Q: The target is a Sel1 repeat family protein from Gammaproteobacteria: MKRLIFSSALLISAFSFSAHAATSFEVEEFNRASIDAMDALQSKNYDRAYENLNIASKLGNKISQFALALMYLQGLGVEQDVTQAYLWLNVAAEGKERKWRDVRDQIKSSLSSEQKAALQPMIDEYIAMYGEDAQEVSCYKRAEMGTNRKLMQCSKYRTPGK
The starting nanobody, numbered sequentially, is: QVKLEESGGGLVQAGRSLRLSCAASEHTLSDYVLGWFRQAPGKERESVAVIYWATGRASYADSVKGRFTISRDNAKKTLYLQMNSLKPEDTAVYYCAAGLIYRREMDSWGQGTQVTVSS

Co-folded model of the target and the binder:
């Protein structure tokens, strides 16, 4: 009955203290950077928004990846770069959000067959680095408390020792 | 790969301070996490403090909180560790390290600098 509880507590204390602390900070930065970027966007502080979106996106945050793509598309806080926007839109598309895929597809429709073929290896590389599997991130829609609206939510965790 | 070169180690009495420096050769560090790690004889290497270069956001091991401060100077491409109220338990080789934000481990390491705290 209580044997597993005591064993679990002992196993937690036996984990490497340093490895646990690093895992916690990475997940903390995933969440904090996304929130701080949204606040910066609302205040039109595009330099700070870009800095935080760059961090959160590279830690796998899908909402931040979509927002980062829009910043590249519009040249806000960063020089306009449609290629970067397209790459990040393809990573964000893992989240299966229809509105995000519509933006990606609109850009895709303006590319030649040669351009799409040249970009595909870069898309594959971005997904391998920043995608849900690589970054241990799950995104899902959850009802907003007190409303019938569903909002995209993303959670990150870090497998210990990996 | 970022080339990293530590300096500032040495022998110091308990209760005193040291400041470690780490010069980085990379032109742009905004996509990097940098940090200080240490390894005492017979022990595993452990994280001391890490910093996200672009924002200056930092995290510390519990054993050094309130005593150590990590910082960076972007103009000099230099990482610092201010170590106050040193204890014999802080005796170790200290390493500077860097890794890209999306990486799971640091991929660049300095040669290490010895810090010895005498009682």
């Amino acid at each position: 009955m209580k044997r597993l509880i005591f064993s679990s507590a002992l196993l937690i204390s036996a984990f490497s203290f340093s490895a646990h602390a690093a895992t916690s900070f990475e997940v903390e930065e995933f969440n904090r950077a996304s929130i701080d970027a949204m606040d910066a966007l609302q205040s039109k502080n595009y330099d700070r928004a870009y800095e935080n979106l760059n961090i959160a996106s590279k830690l796998g945050n899908k909402i931040s990846q979509f927002a980062l793509a829009l910043m590249y598309l519009q040249g806000l806080g960063v020089e306009q770069d449609v290629t970067q926007a397209y790459l990040w839109l393809n990573v964000a598309a893992e989240g299966k959000e229809r509105k995000w895929r519509d933006v990606r597809d609109q850009i895709k429709s303006s590319l030649s067959s040669e351009q799409k073929a040249a970009l595909q290896p870069m898309i594959d590389e971005y997904i391998a680095m920043y995608g849900e599997d690589a970054q241990e991130v799950s995104c899902y829609k959850r009802a907003e408390m007190g409303t019938n609206r569903k909002l995209m939510q993303c959670s990150k965790y870090r497998t210990p020792g990996k | 790969q970022v080339k990293l070169e530590e300096s500032g180690g040495g022998l110091v009495q308990a209760g005193r301070s040291l400041r470690l420096s780490c010069a980085a050769s990379e032109h742009t560090l905004s996509d990097y996490v940098l940090g200080w790690f240490r390894q005492a004889p017979g022990k595993e290497r452990e994280s001391v403090a890490v910093i996200y270069w672009a924002t200056g956001r930092a995290s510390y091991a519990d054993s050094v909180k309130g005593r150590f401060t990590i910082s960076r100077d972007n103009a000099k491409k230099t990482l610092y560790l201010q170590m106050n109220s040193l204890k014999p338990e802080d005796t170790a080789v200290y390493y500077c390290a860097a890794g890209l934000i999306y990486r799971r481990e640091m991929d660049s390491w300095g040669q290490g600098t010895q810090v010895t705290v005498s009682s």

A: All structures and binding effects here are computed rather than measured, and may be mistaken.

Q: Arg103Lys with Met106Phe: keep or toss, going by predicted binding?

A: Keep; predicted binding improves greatly, making this the baseline. Neither CDR3 position touches the target steadily, before or after. Elsewhere, binder Asp31 gains packing against target Lys58, and binder Arg104 gains contacts with target Gln135 and Tyr157's backbone, so the benefit may be indirect.

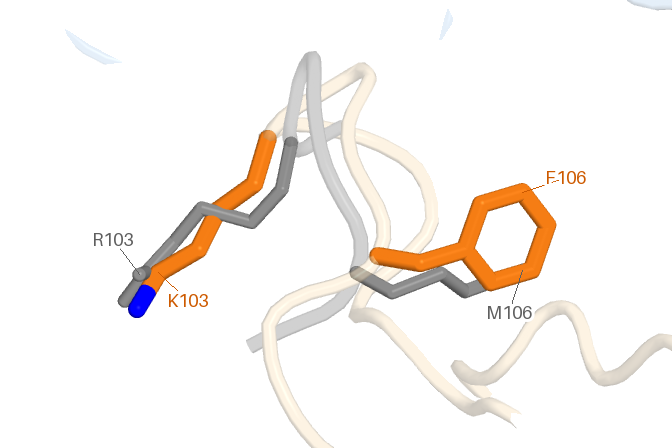
Met106Phe and Arg103Lys have no target residue near enough to draw; close-ups show old side chains gray, new ones orange and target residues blue. The close-ups each come from a single predicted structure, whose polar contacts are dashed; the text follows the consensus of the predictions, so the two can differ.

Q: Tag the Asp31Ser, Arg57Asn, Tyr102Ile mutant: better, worse or tie?

A: Much worse, with no reliable pose predicted. In the baseline, Asp31 (CDR1) and Arg57 (CDR2) form salt bridges with target Lys58 and Glu29, while Tyr102 (CDR3) lies against target Met129 and Tyr130. Neutral replacements cannot make those bridges, a plausible cause.

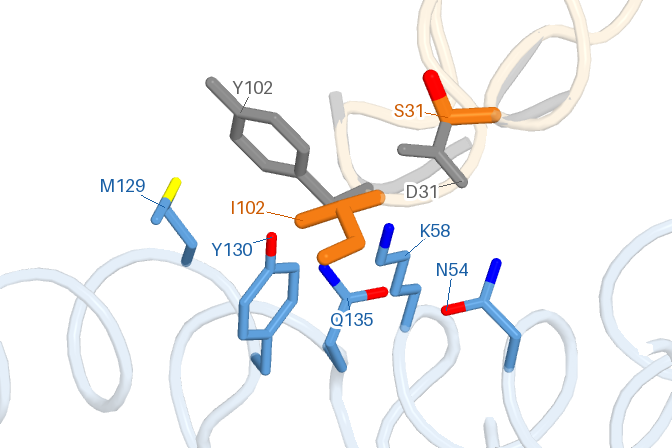
Tyr102Ile and Asp31Ser, overlaid on the baseline pose, near target Asn54, Lys58 and Tyr130.

Q: Do Asp31Leu, Ala58Thr and Arg104Ser reduce the binder's predicted hold?

A: Yes, sharply, and the binder finds no convincing placement. Its Ala58 only grazes target Phe25, but Arg104 pairs with target Glu26 and Glu136. Removing that charge along with Asp31's probably matters more.

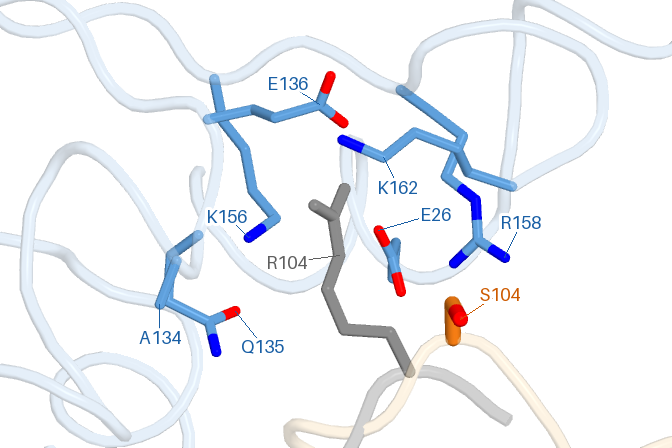
Arg104Ser, overlaid on the baseline pose, near target Glu26, Glu136 and Arg158.

Q: Is the predicted effect of Thr55His with Arg104Gln on affinity positive, negative or null?

A: Strongly negative, leaving the pose uncertain. Glutamine can hydrogen-bond but lacks arginine's charge, and histidine may crowd the spot where binder Thr55 meets target Ile55.

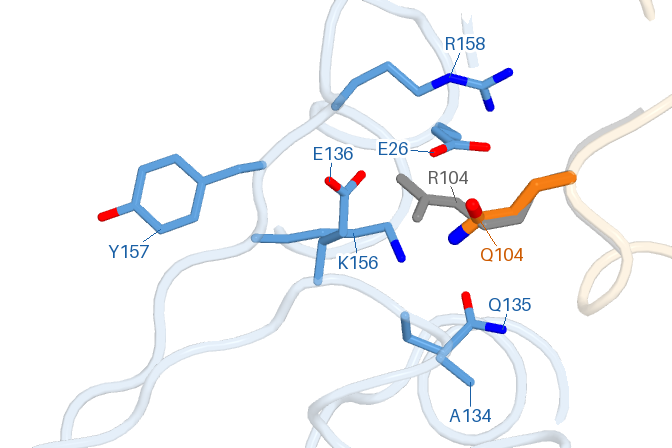
Arg104Gln, overlaid on the baseline pose, near target Glu26, Gln135 and Glu136.

Q: Asp31Glu with Arg104Glu: keep or toss?

A: Toss; predicted binding worsens greatly. The binder docks differently, with Glu31 still bridging to target Lys58 but Glu104 against target Met122. The glutamates that attract arginine would presumably repel this new acid.

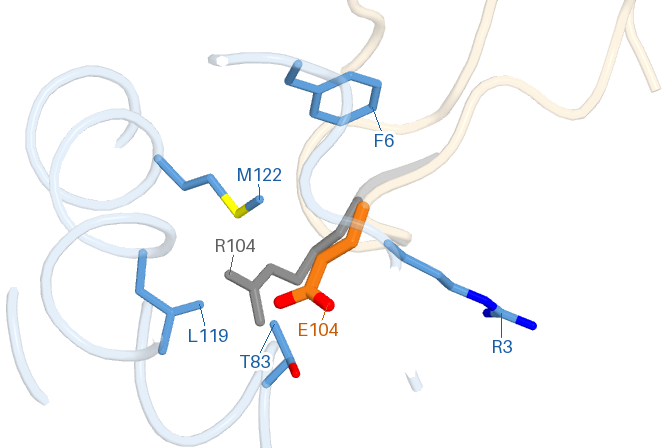
Arg104Glu, with the old binder overlaid on the new pose, near target Leu119 and Met122.

Q: Better, worse or tie for Val50Ile, Tyr52Trp and Thr55Ser?

A: Far worse, and no dependable pose is computed. The original CDR2 trio covers target Phe25, Glu29 and Ile55. Enlarging two side chains while trimming the third may spoil that fit.

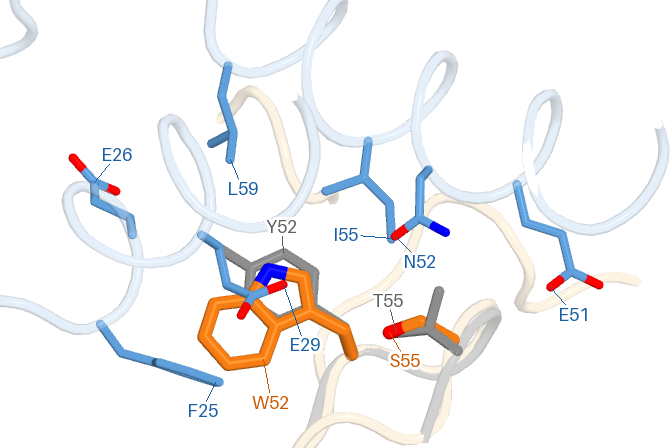
Tyr52Trp and Thr55Ser, overlaid on the baseline pose, near target Phe25, Glu29 and Ile55.

Q: Do Arg57Trp, Tyr102Asn and Arg104Gln loosen the modelled grip?

A: Yes, greatly. Both arginines' salt bridges vanish and the binder settles differently, with Trp57 against target Arg32, Ile35 and Asp36, and Asn102 and Gln104 against target Ile63. The charges may help set its orientation.

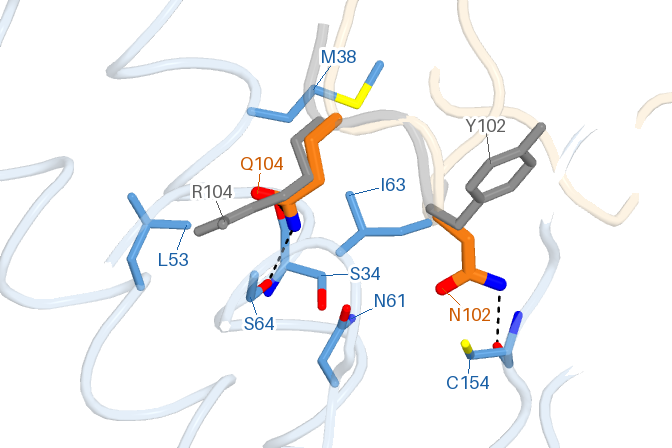
Arg104Gln and Tyr102Asn, with the old binder overlaid on the new pose, near target Ile63 and Ser64.

Q: Ala54Ser, Ser59Tyr and Lys103Arg: positive, negative or null?

A: Positive for predicted affinity, so this becomes the baseline. Binder Ser59 touches only target Phe25; tyrosine also reaches Glu28 and Glu29, hydrogen-bonding to the latter. That likely outweighs the packing binder Tyr52 loses on Phe25 and Arg57's lost bridge to Glu29. Positions 54 and 103 still make little or no contact.

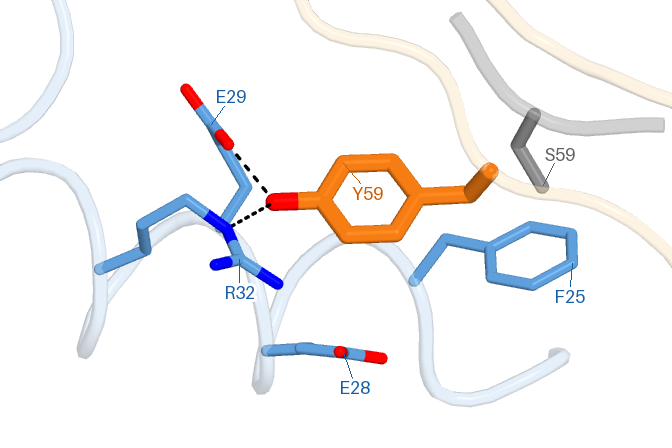
Ser59Tyr beside target Phe25, Glu28, Glu29 and Arg32.

Q: Keep or toss Tyr52Leu with Tyr102Asn?

A: Toss; predicted binding worsens. Leu52 touches target Phe25 and Ile55 as well as Glu29, while Asn102 trades target Met129 for Lys58. The pose shifts, costing binder Arg57 and Arg104 their bridges to target Asp36 and Glu26, although Arg57 regains Glu29. More contacts need not mean a better fit.

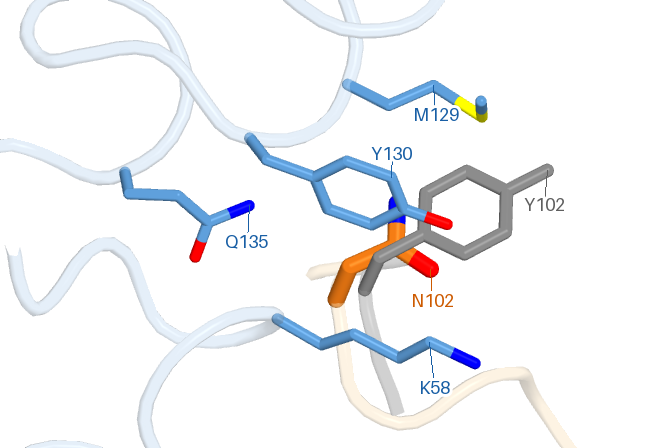
Tyr102Asn beside target Lys58, Met129, Tyr130 and Gln135.

Q: Which tag fits Gly99Lys with Tyr102Gly: better, worse or tie?

A: Better, as modelled, and it becomes the baseline. In CDR3, Lys99 bridges to target Glu26, where glycine makes no steady contact. Gly102 gives up the ring's packing but keeps the backbone hydrogen bond to target Gln135. The pose shifts: binder Arg104 leaves Glu26 and bonds to target Lys162's backbone, while Arg57 engages target Glu29 and Asn52. The new charge pair may drive the gain.

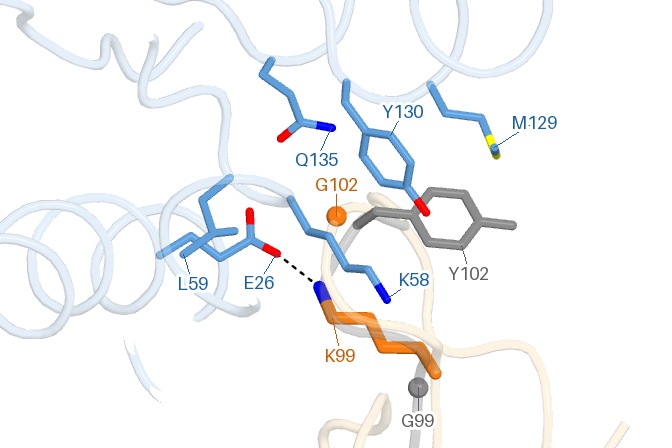
Tyr102Gly and Gly99Lys beside target Glu26, Tyr130 and Gln135.

Q: Is the hold reduced by Tyr52Phe, Ser54Gly and Tyr59Ser?

A: Yes, the predicted hold weakens. Phe52 keeps tyrosine's contacts and adds target Leu59, while Gly54 stays marginal. Ser59 hydrogen-bonds to target Glu28 but loses the ring's broad coverage of Phe25, Glu28, Glu29 and Arg32, the likeliest cost.

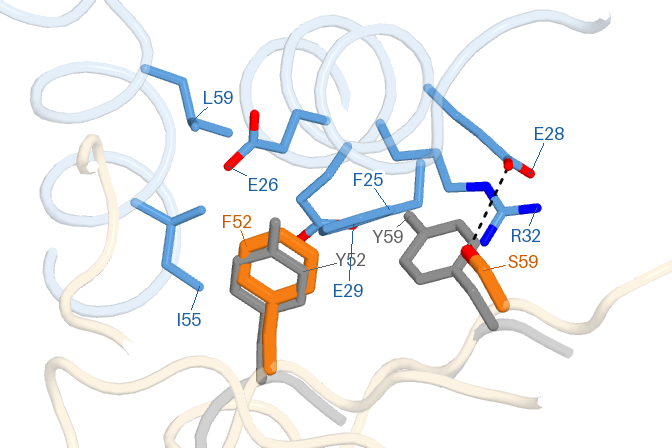
Tyr52Phe and Tyr59Ser beside target Phe25, Glu28, Glu29 and Arg32.

Q: Are Ser54Arg, Ile101Val and Glu105Leu positive, negative or null for affinity?

A: About null in the prediction, so the baseline stays. Val101 preserves isoleucine's packing on target Ile55, Lys58 and Leu59. Arg54 gains a hydrogen bond to target Asn54 as binder Asp31 loses its own, and sits near the like-charged target Lys58. Position 105 remains peripheral.

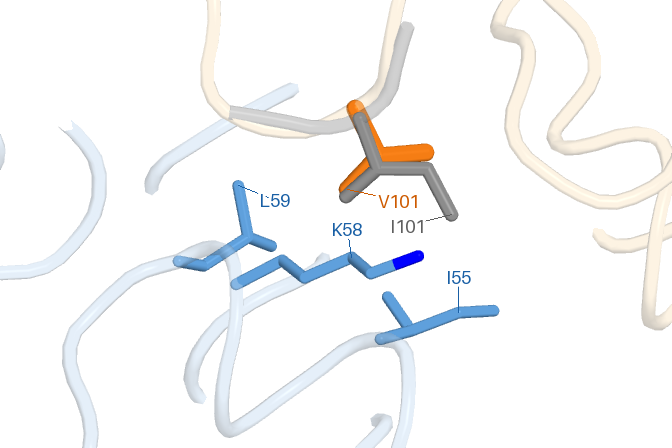
Ile101Val beside target Ile55, Lys58 and Leu59.

Q: Val50Ile, Arg104Lys and Glu105Asp: keep or toss?

A: Either; predicted binding hardly changes, and the baseline stands. Ile50 still rests on target Phe25, and Asp105 now touches target Gly161. Lys104 retains the bridge to target Glu136 and the bond to Thr159's backbone, suggesting lysine can substitute for arginine.

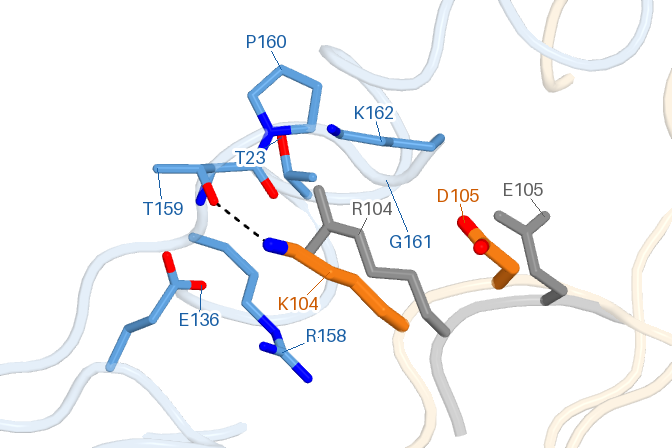
Arg104Lys and Glu105Asp beside target Glu136, Thr159 and Gly161.

Q: Tag Val50Tyr, Tyr52Trp and Tyr59Arg: better, worse or tie?

A: Predicted to be much worse. Tyr50 stays on target Phe25, Trp52 adds target Glu26 and Leu59, and Arg59 bridges to target Glu28 but leaves Glu29 and Arg32. Binder Thr55 loses target Ile55. Two enlarged side chains may overfill this patch.

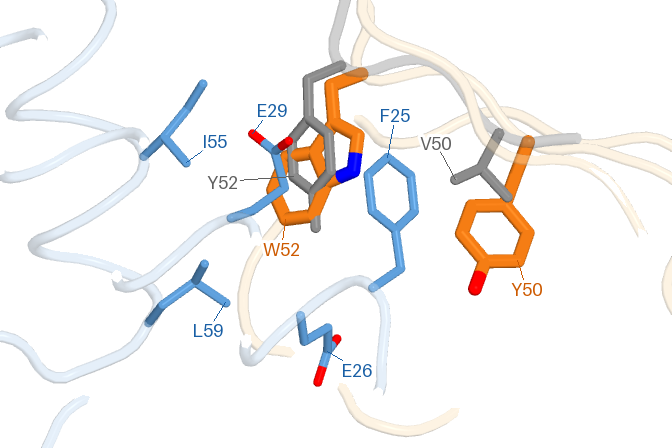
Tyr52Trp and Val50Tyr beside target Phe25, Glu29 and Ile55.

Q: Do Ser54Gln, Gly102Asn and Arg104Lys weaken the hold?

A: No, the predicted hold is about the same, and the baseline remains. Gln54 adds a hydrogen bond to target Asn54; Asn102 keeps the Gln135 backbone bond and adds target Tyr130. Lys104 bonds to target Thr159 but lacks the Glu136 bridge, so that pairing may be dispensable or compensated here.

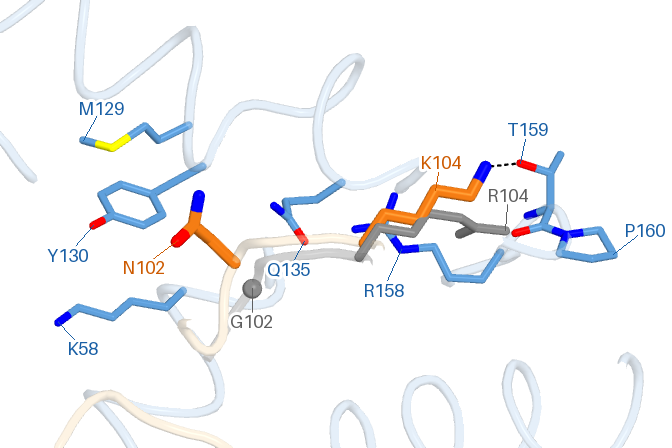
Arg104Lys and Gly102Asn beside target Tyr130, Gln135 and Thr159.

Q: Positive, negative or null for Asp31Ile with Arg104Trp?

A: Strongly negative for predicted affinity, with no credible pose. These hydrophobic side chains cannot reproduce Asp31's polar links to target Asn54 and Lys58, or Arg104's bridge to target Glu136, which probably explains the loss.

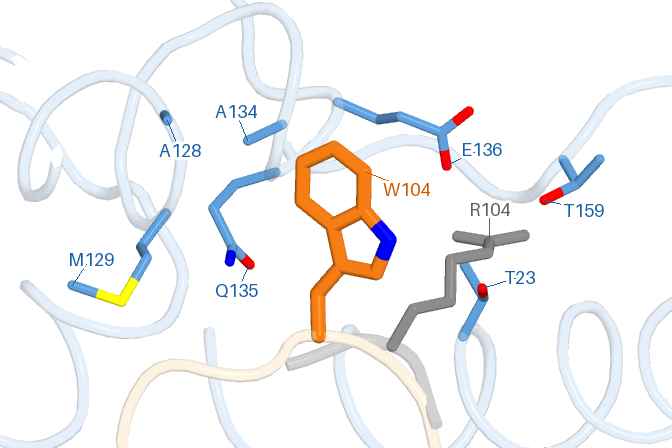
Arg104Trp, overlaid on the baseline pose, near target Gln135, Glu136 and Thr159.

Q: Keep or toss Ser54Thr, Ile101Tyr and Gly102Asp?

A: Toss; modelled binding declines. Thr54 gains packing on target Glu51, and Asp102 on target Lys58 and Tyr130. But Tyr101 loses target Leu59, and binder Arg104 loses its bond to target Lys162's backbone. A ring may suit position 101 less than a compact branched chain.

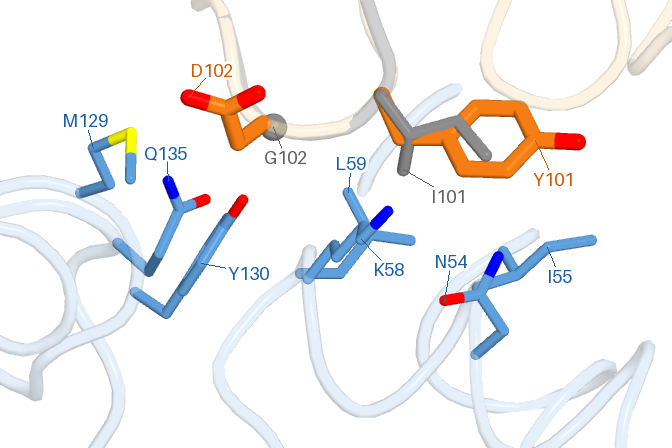
Ile101Tyr and Gly102Asp beside target Ile55, Lys58, Leu59 and Tyr130.

Q: Tyr52His with Ser54Phe: better, worse or tie?

A: Worse, by prediction. Phe54 leans on target Glu51, but His52 keeps only target Glu29, dropping Phe25 and Ile55. Binder Ile101 also loses Ile55, and Arg104 its Lys162 backbone bond. The smaller, more polar ring probably covers this hydrophobic patch poorly.

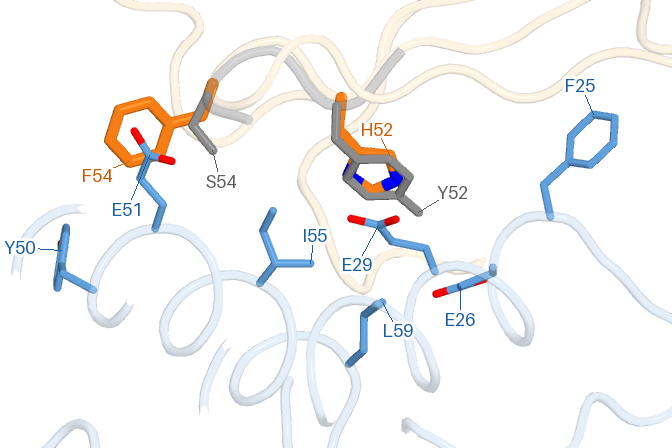
Tyr52His and Ser54Phe beside target Phe25, Glu29, Glu51 and Ile55.

Q: Which design comes out best overall?

A: The one carrying Ala54Ser, Ser59Tyr, Gly99Lys, Tyr102Gly and Met106Phe, with position 103 back to arginine. It has a confidently modelled interface and is predicted to bind far better than the start: QVKLEESGGGLVQAGRSLRLSCAASEHTLSDYVLGWFRQAPGKERESVAVIYWSTGRAYYADSVKGRFTISRDNAKKTLYLQMNSLKPEDTAVYYCAAKLIGRREFDSWGQGTQVTVSS

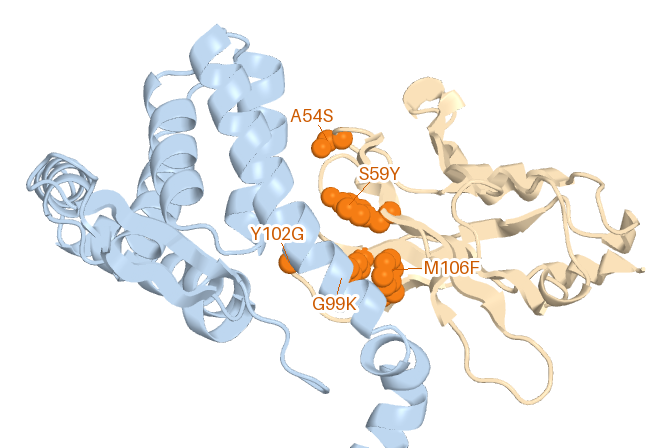
The final complex, with the target pale blue, the binder pale orange and side chains differing from the start as orange spheres.

Q: What does this target want from a binder?

A: The predictions favor hydrophobic packing surrounded by matched charges, though edits always come in groups, so individual credit is inferred. Binder Val50, Tyr52, Tyr59 and Phe106 gather around target Phe25, Thr55 meets target Ile55, and Ile101 covers target Ile55, Lys58 and Leu59. Tyrosine is favored at 52 and 59, and branched aliphatic side chains at 50 and 101. Framework Arg45 and Trp109 add packing on target Phe15.

Among charges, the predictions favor binder Asp31 facing target Lys58, Arg57 facing Glu29 and Asp36, Lys99 facing Glu26, and arginine or lysine at 104 near Glu136 and Thr159. Position 102 bonds to target Gln135 through its backbone, so glycine suffices, while 54 and 105 tolerate some variety.

They disfavor mutants that remove the charge at 31, 57 or 104, replace Tyr52 or Tyr59, or put large rings at 50 or 101.